Designing a nanobody against a Shinella RelE family toxin

A methionine at the very start of the target chain marked one edge of this site, its flexible, oily side chain lying near a helix rich in arginine. The target was a type II toxin-antitoxin system RelE family toxin from Shinella sp., and the binder was a 117-residue nanobody.

Target sequence: MKKVIYSKHVLKAFNQMPADDVRRIRSKFLQYASDPASMANNVKRLQGLEYYRLRVGDWRAIFREDGLIVDVIKVARRDTIYKGIPE

Starting nanobody: EVQLVESGGGLVQPGGSLRLSCAASGGTLGDSVTGWFRQAPGKEREFVAAIEWIYGVPAYADSVKGRFTISADNSKNTAYLQMNSLKPEDTAVYYCAKDNYRGRLDWGQGTLVTVSS

The two are predicted to dock like this:
């Protein structure tokens, strides 16, 4: 079970989102960190990058991970998530 | 080092309910994630539920969603798993686990749940 960490940028985004959507996103990351295989259909590696995308309803979250942590760096709606993705 | 003690297991009929408790000593549950895992005979240990204590956010395995509810009581340093609508396939030893520093797990000794008519 990995530790989930949210960047300051993501925490600011959470403050501007519906509370139920924030709880769903947090819950899905907790599920991924606890049982990544169960989330295979919701997680995709971004081609050519060391980042992954988690899908939660209309929301998308960009994250990276190692053997110990899941580092969430961006959350946005599906139509805006890829704008300005770090390389 | 946190010591975890599970309780509340037993024999129950299909459709019945049980509530498991995970009491911690030697440390707090309230700064981390507490999880429940189970291991049926001849099977690998599998995830059941987890709760992140600061925000009270739960997660569940698909096989138990809607039937099981994880909760936490900071004042008692205890996590709970309410298991409803129990099925024979829920028969297992249930383990409480706490993530500690950098995602390592502390485990309890387990409590047996048997669902049989």
């Amino acid at each position: 079970m990995k530790k989930v960490i949210y960047s300051k940028h993501v925490l600011k985004a959470f403050n501007q989102m519906p509370a139920d959507d924030v709880r769903r996103i947090r819950s899905k990351f907790l599920q991924y960190a606890s049982d990544p295989a169960s989330m295979a259909n919701n997680v995709k590696r971004l081609q050519g990058l060391e980042y992954y995308r988690l899908r939660v309803g209309d929301w998308r979250a960009i994250f990276r991970e190692d053997g110990l942590i899941v580092d969430v760096i961006k959350v946005a709606r599906r139509d805006t998530i890829y704008k300005g993705i770090p390389e | 080092e946190v010591q975890l003690v599970e309780s509340g297991g037993g024999l129950v009929q299909p459709g019945g309910s049980l509530r498991l408790s995970c009491a911690a000593s030697g440390g707090t549950l309230g700064d981390s994630v507490t999880g429940w895992f189970r291991q049926a005979p001849g099977k690998e240990r599998e995830f059941v539920a987890a709760i992140e204590w600061i925000y009270g956010v739960p997660a569940y395995a698909d096989s138990v969603k809607g039937r099981f509810t994880i909760s936490a009581d900071n004042s008692k340093n205890t996590a709970y798993l309410q298991m409803n609508s129990l099925k024979p396939e829920d028969t297992a030893v249930y383990y409480c686990a706490k993530d500690n520093y950098r995602g390592r797990l502390d485990w309890g000794q387990g409590t047996l749940v048997t669902v049989s008519s």

Residues are numbered sequentially along each chain, with no antibody numbering scheme. All structures and effects on binding described here were computed, and none was measured in a laboratory.

In the starting model, the binder's CDR2 loop lay along the target helix from R23 to Q31. Binder V33 in CDR1 and L105 in CDR3 met target M1, while framework F47 rested against target S34 and D35. Each variant was made from the running best, initially this starting design.

1. The Y55F/V57R variant was predicted to be a far worse binder than the running best. In CDR2, Y55 had lain against target R26 and made a backbone hydrogen bond to R23, while V57 had touched R26 and S27. The variant could not be placed reliably. An added positive charge beside target arginines was a plausible cause, although loss of the tyrosine hydroxyl was not tested separately.

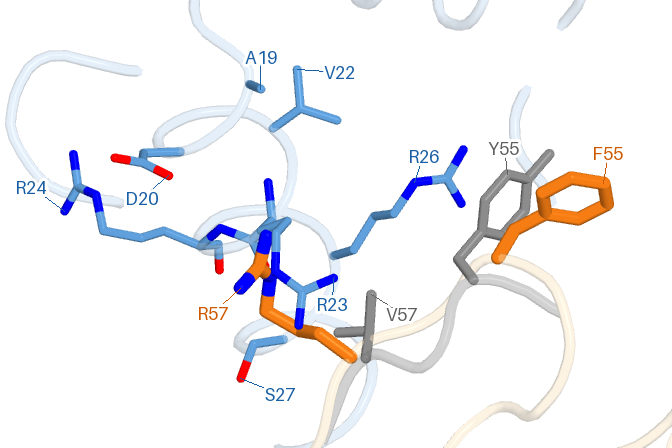
Y55F/V57R laid onto the earlier pose near target R23, R26 and S27, with old side chains gray, new ones orange and target residues blue. Only one of the repeated predictions is pictured each time, with dashes for its possible hydrogen bonds; only those that persist from model to model count as bonds in the text.

2. With V33P/V57L, predicted binding dropped sharply. Binder V33 had bridged target M1 and L30, and V57 had sat against the helix. No dependable complex emerged. Proline removes a backbone hydrogen-bond donor and leucine needs more room than valine, so either could have disturbed the fit.

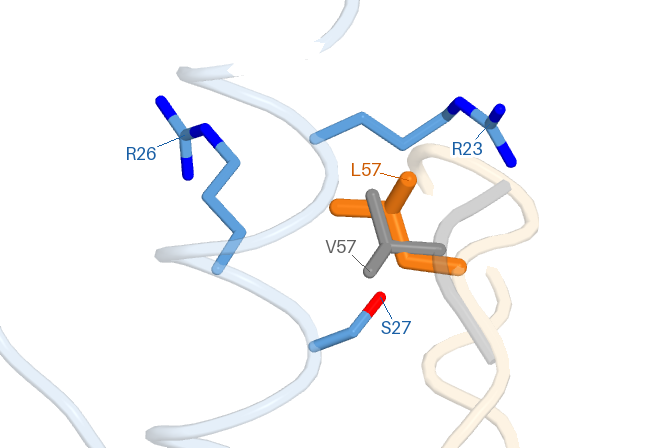
V57L near target R23, R26 and S27.

3. D99Y/G103A was evaluated as binding much more weakly in the model. Both CDR3 residues had only grazed target M1, and the variant's position was uncertain. The large tyrosine ring may have crowded this corner, but the pair could not establish that.

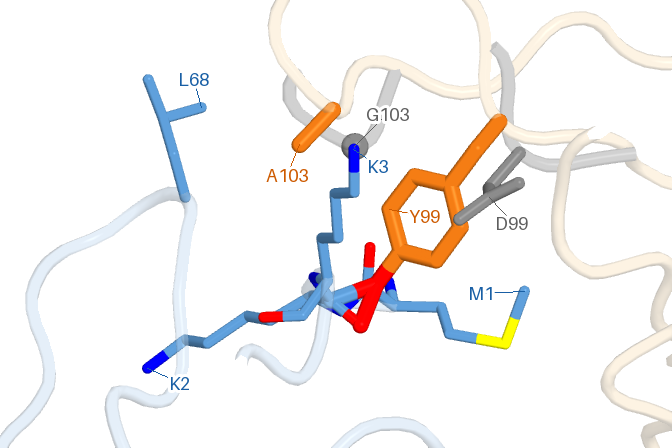
D99Y/G103A near target M1, K3 and L68.

4. A50E/A59E was predicted to hold the target far more loosely. Both CDR2 alanines had nestled against target L30, with A59 also touching Q31. The model found no convincing arrangement, perhaps because long, charged side chains are costly to bury against a leucine.

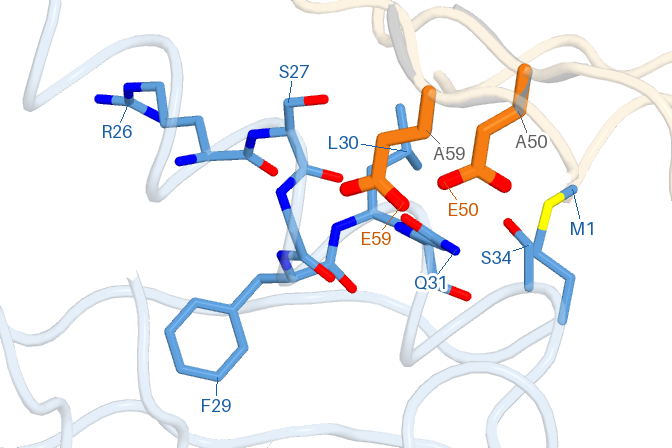
A50E/A59E laid onto the earlier pose near target L30, Q31 and S34.

5. As for A59D/R102I, the binder ended up with much worse predicted binding and no settled position. R102 in CDR3 had merely brushed target L68, whereas A59 had fitted against L30 and Q31. That made the aspartate the likelier culprit, though it was not isolated.

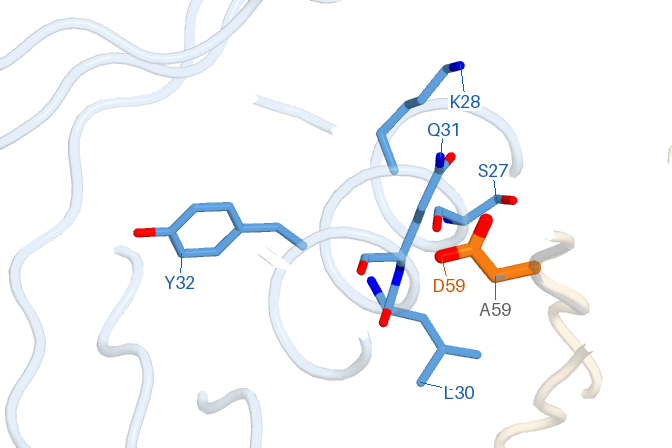
A59D laid onto the earlier pose near target S27, L30 and Q31.

6. For V57F/P58Y, the computed call was far worse. Binder V57 had touched target R26 and S27, and the P58 backbone had hydrogen-bonded to S27. No trustworthy pose remained. Adjacent aromatic rings may have been too bulky where CDR2 ran so close to the helix.

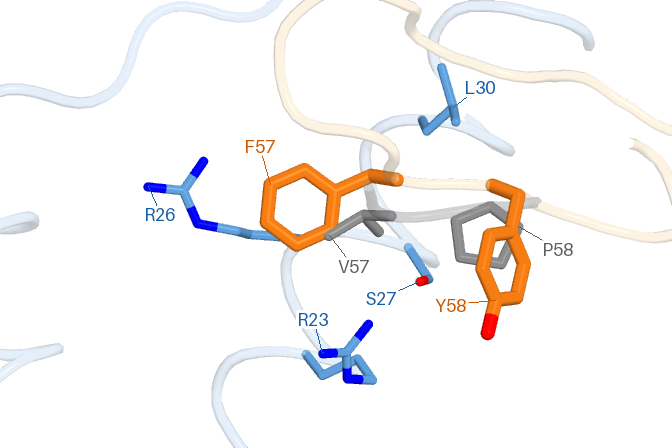
V57F/P58Y near target R23, R26, S27 and L30.

7. The P58Q/G103A variant was predicted to be a better binder and became the running best. Q58 kept the backbone hydrogen bond to target S27, while A103 settled against target K3 and I69, a surface the glycine had not engaged. Binder Y60 gained a backbone hydrogen bond to target Q31, and binder D99 formed a salt bridge with K3. Binder G56 lost its bond to target R23, but binder K65 no longer sat near the like-charged target K28. Neither mutation could take sole credit, although the result pointed to D99Y as the problem in variant 3.

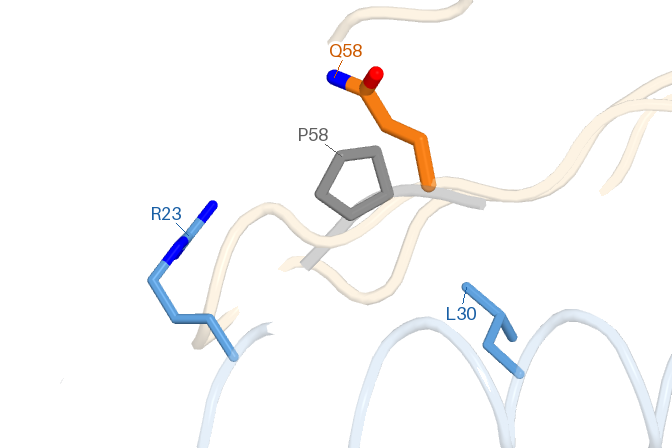
P58Q near target R23 and L30.

8. Given A59Q, predicted binding fell steeply. The alanine's fit against target L30 and Q31 gave way to an unresolved complex. This mutation stood alone and added no charge. Together with the earlier glutamate and aspartate, it suggested that position 59 had little room for a larger, polar side chain.

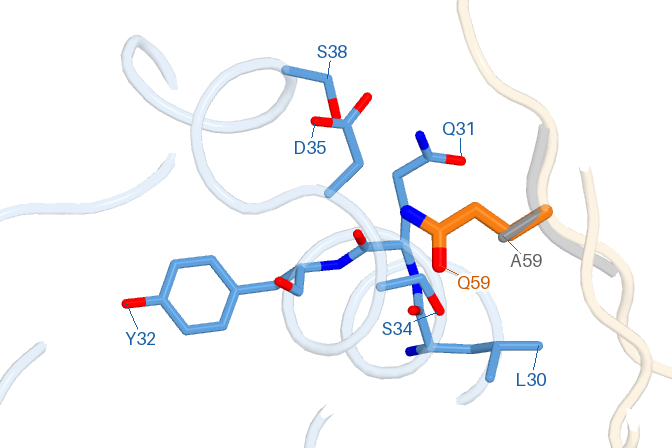
A59Q laid onto the earlier pose near target L30, Q31 and S34.

9. I54S/Y55W was evaluated as binding more strongly in the model, and both mutations were carried forward. Position 54 in CDR2 made no lasting target contact before or after. W55 gave up the tyrosine's hydrogen bonds to target R23 and R26 but spread across V22, R23 and R26. A broad indole ring suits both valine and the long stems of arginines, making tryptophan the likelier contributor, although it was never tried alone.

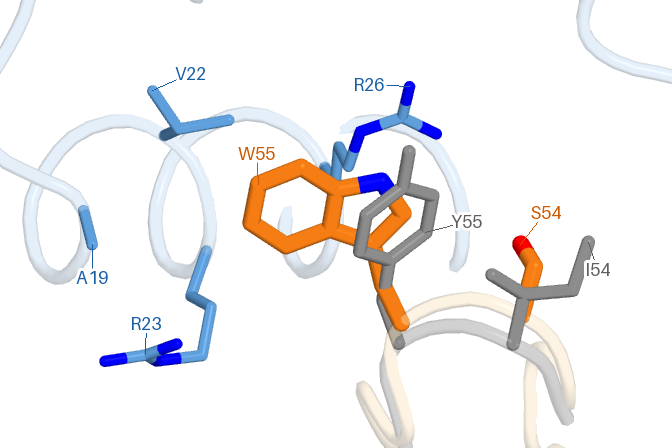
I54S/Y55W near target V22, R23 and R26.

10. E52R was predicted to bind the target much more loosely. E52 in CDR2 had formed a salt bridge with target R26. With the charge reversed, the nanobody took a different pose in which R52 paired with target D66. Repulsion from R26 probably disfavored the original arrangement, and the new salt bridge did not compensate.

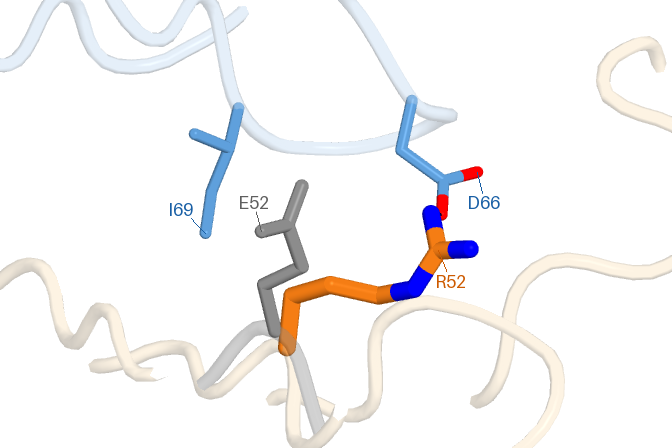
E52R near target D66 and I69, with the old binder laid onto the new pose.

11. As for V57T/R104G, the modelled binding ended up far worse. T57 kept target R26 and S27 but traded R23 for L30, and CDR3 position 104 lost its light touch on target L68. Binder W55 slipped off V22 and R23, Y60 lost its bond to Q31, and K65 again approached target K28. New contacts from binder D99 to target M1 and Y101 to K3 did not offset this. Either the polar threonine or the flexible glycine could have shifted the fit.

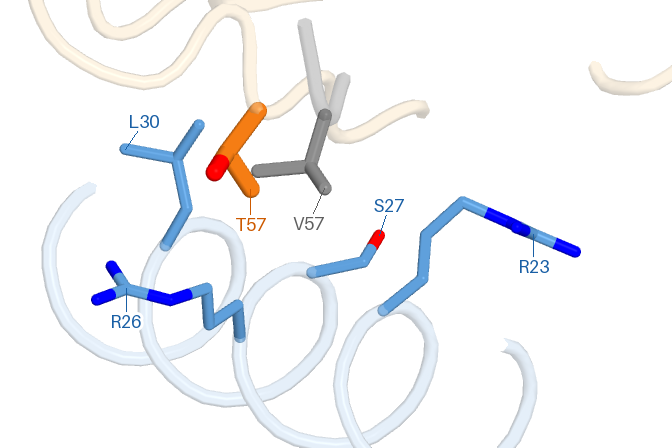
V57T near target R23, R26, S27 and L30.

12. For W55E, the computed call was much worse. The tryptophan had covered target V22, R23 and R26, and without it the binder could not be placed with confidence. Glutamate might seem a natural partner for arginines, but this patch apparently needed a broad ring more than an opposite charge.

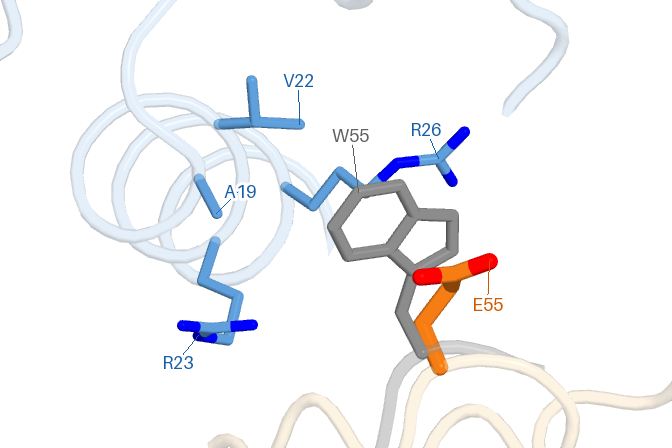
W55E laid onto the earlier pose near target V22, R23 and R26.

13. The L105E variant was predicted to be a far worse binder than the running best. Leucine had rested against target M1, whereas glutamate found no steady partner. Binder N100 also replaced A103 against target K3. A carboxylate was probably a poor substitute for the hydrophobic contact with methionine.

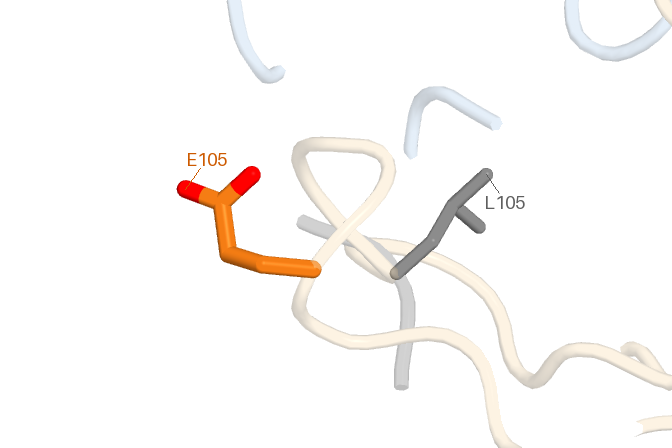
L105E, with the old binder laid onto the new pose and no target residue close enough to be drawn.

14. With D99V, predicted binding rose, and the variant became the running best. The aspartate's salt bridge to target K3 was replaced by valine contacts with both M1 and K3. Exposed salt bridges often contribute little because water competes for them. A compact hydrophobic group probably suited the methionine and lysine stem better, without the bulk of the earlier tyrosine.

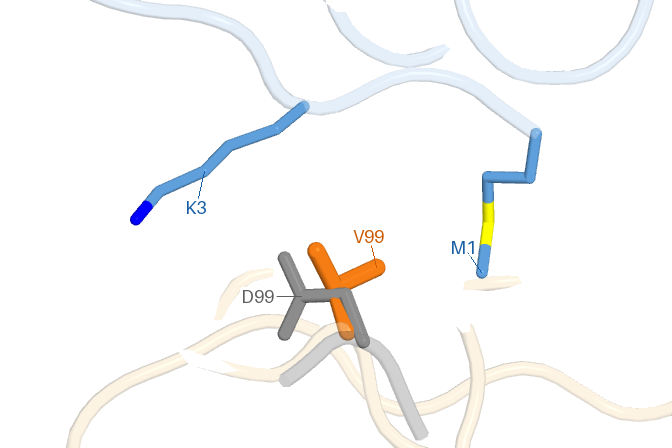
D99V near target M1 and K3.

15. V33I/N100V was evaluated as binding far more weakly in the model. I33 touched target M1 and L30 just as valine had, and CDR3 position 100 lost only a glancing contact with target K3. These contacts did not explain so large a drop.

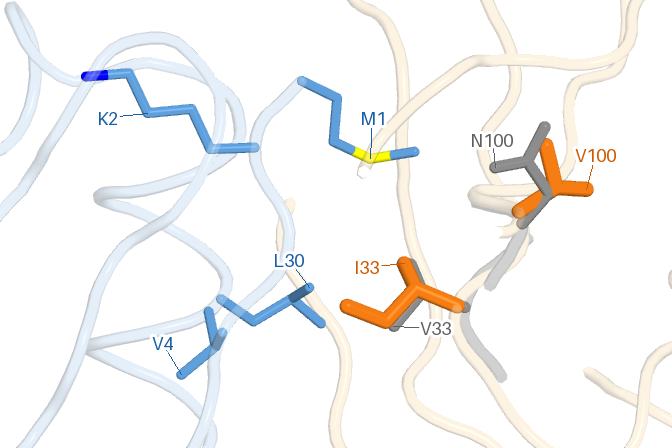
V33I/N100V near target M1, K2, V4 and L30.

16. E52D/A103G was predicted to hold the target much more loosely. The shorter D52 lost the salt bridge to target R26 and only skimmed L30. G103 made faint contacts where alanine had sat against target K3, L68 and I69. Binder W55 also lost V22 and R23, although Y101 gained a backbone hydrogen bond to K3. Both shortened side chains gave up contacts, so the blame could not be divided.

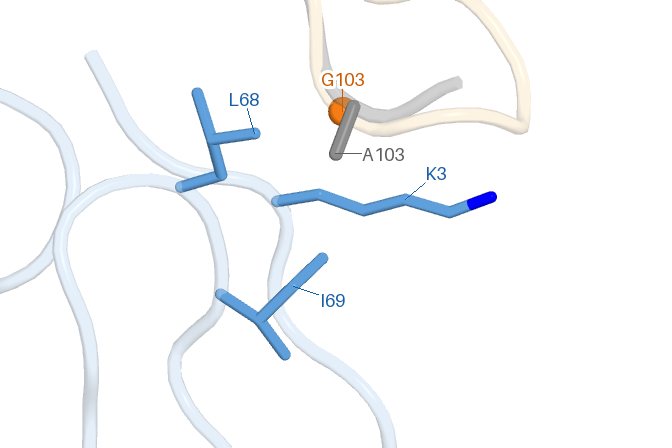
A103G near target K3, L68 and I69.

The best design overall was variant 14, carrying I54S/Y55W/P58Q/D99V/G103A. It was predicted to bind far better than the starting nanobody, with a confidently modelled interface.

Final nanobody: EVQLVESGGGLVQPGGSLRLSCAASGGTLGDSVTGWFRQAPGKEREFVAAIEWSWGVQAYADSVKGRFTISADNSKNTAYLQMNSLKPEDTAVYYCAKVNYRARLDWGQGTLVTVSS

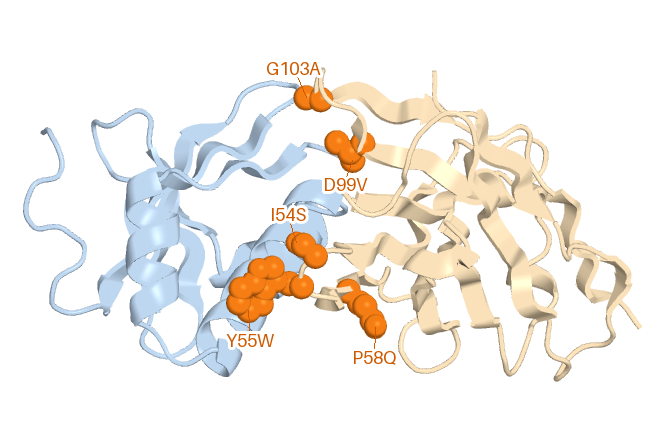
The whole final complex, with the target pale blue, the binder pale orange and side chains that differ from the start as orange spheres.

Along the target helix, the predictions favored a broad aromatic at binder position 55 over V22, R23 and R26, and a glutamate at 52 long enough to reach R26. They favored keeping valine at 57 and small alanines at 50 and 59 against L30, though only 59 was changed alone. The backbones of binder Q58 and Y60 bonded to target S27 and Q31, with F47 covering S34 and D35.

Around target M1, the predictions favored a hydrophobic cluster of binder V33, F37, V99 and L105, with A103 against target K3, L68 and I69. They disfavored larger polar residues at 59, a positive charge at 52, and acidic residues at 55, 99 or 105. Even beside the target's arginines and lysine, a well-fitted nonpolar surface was often preferred to an opposite charge.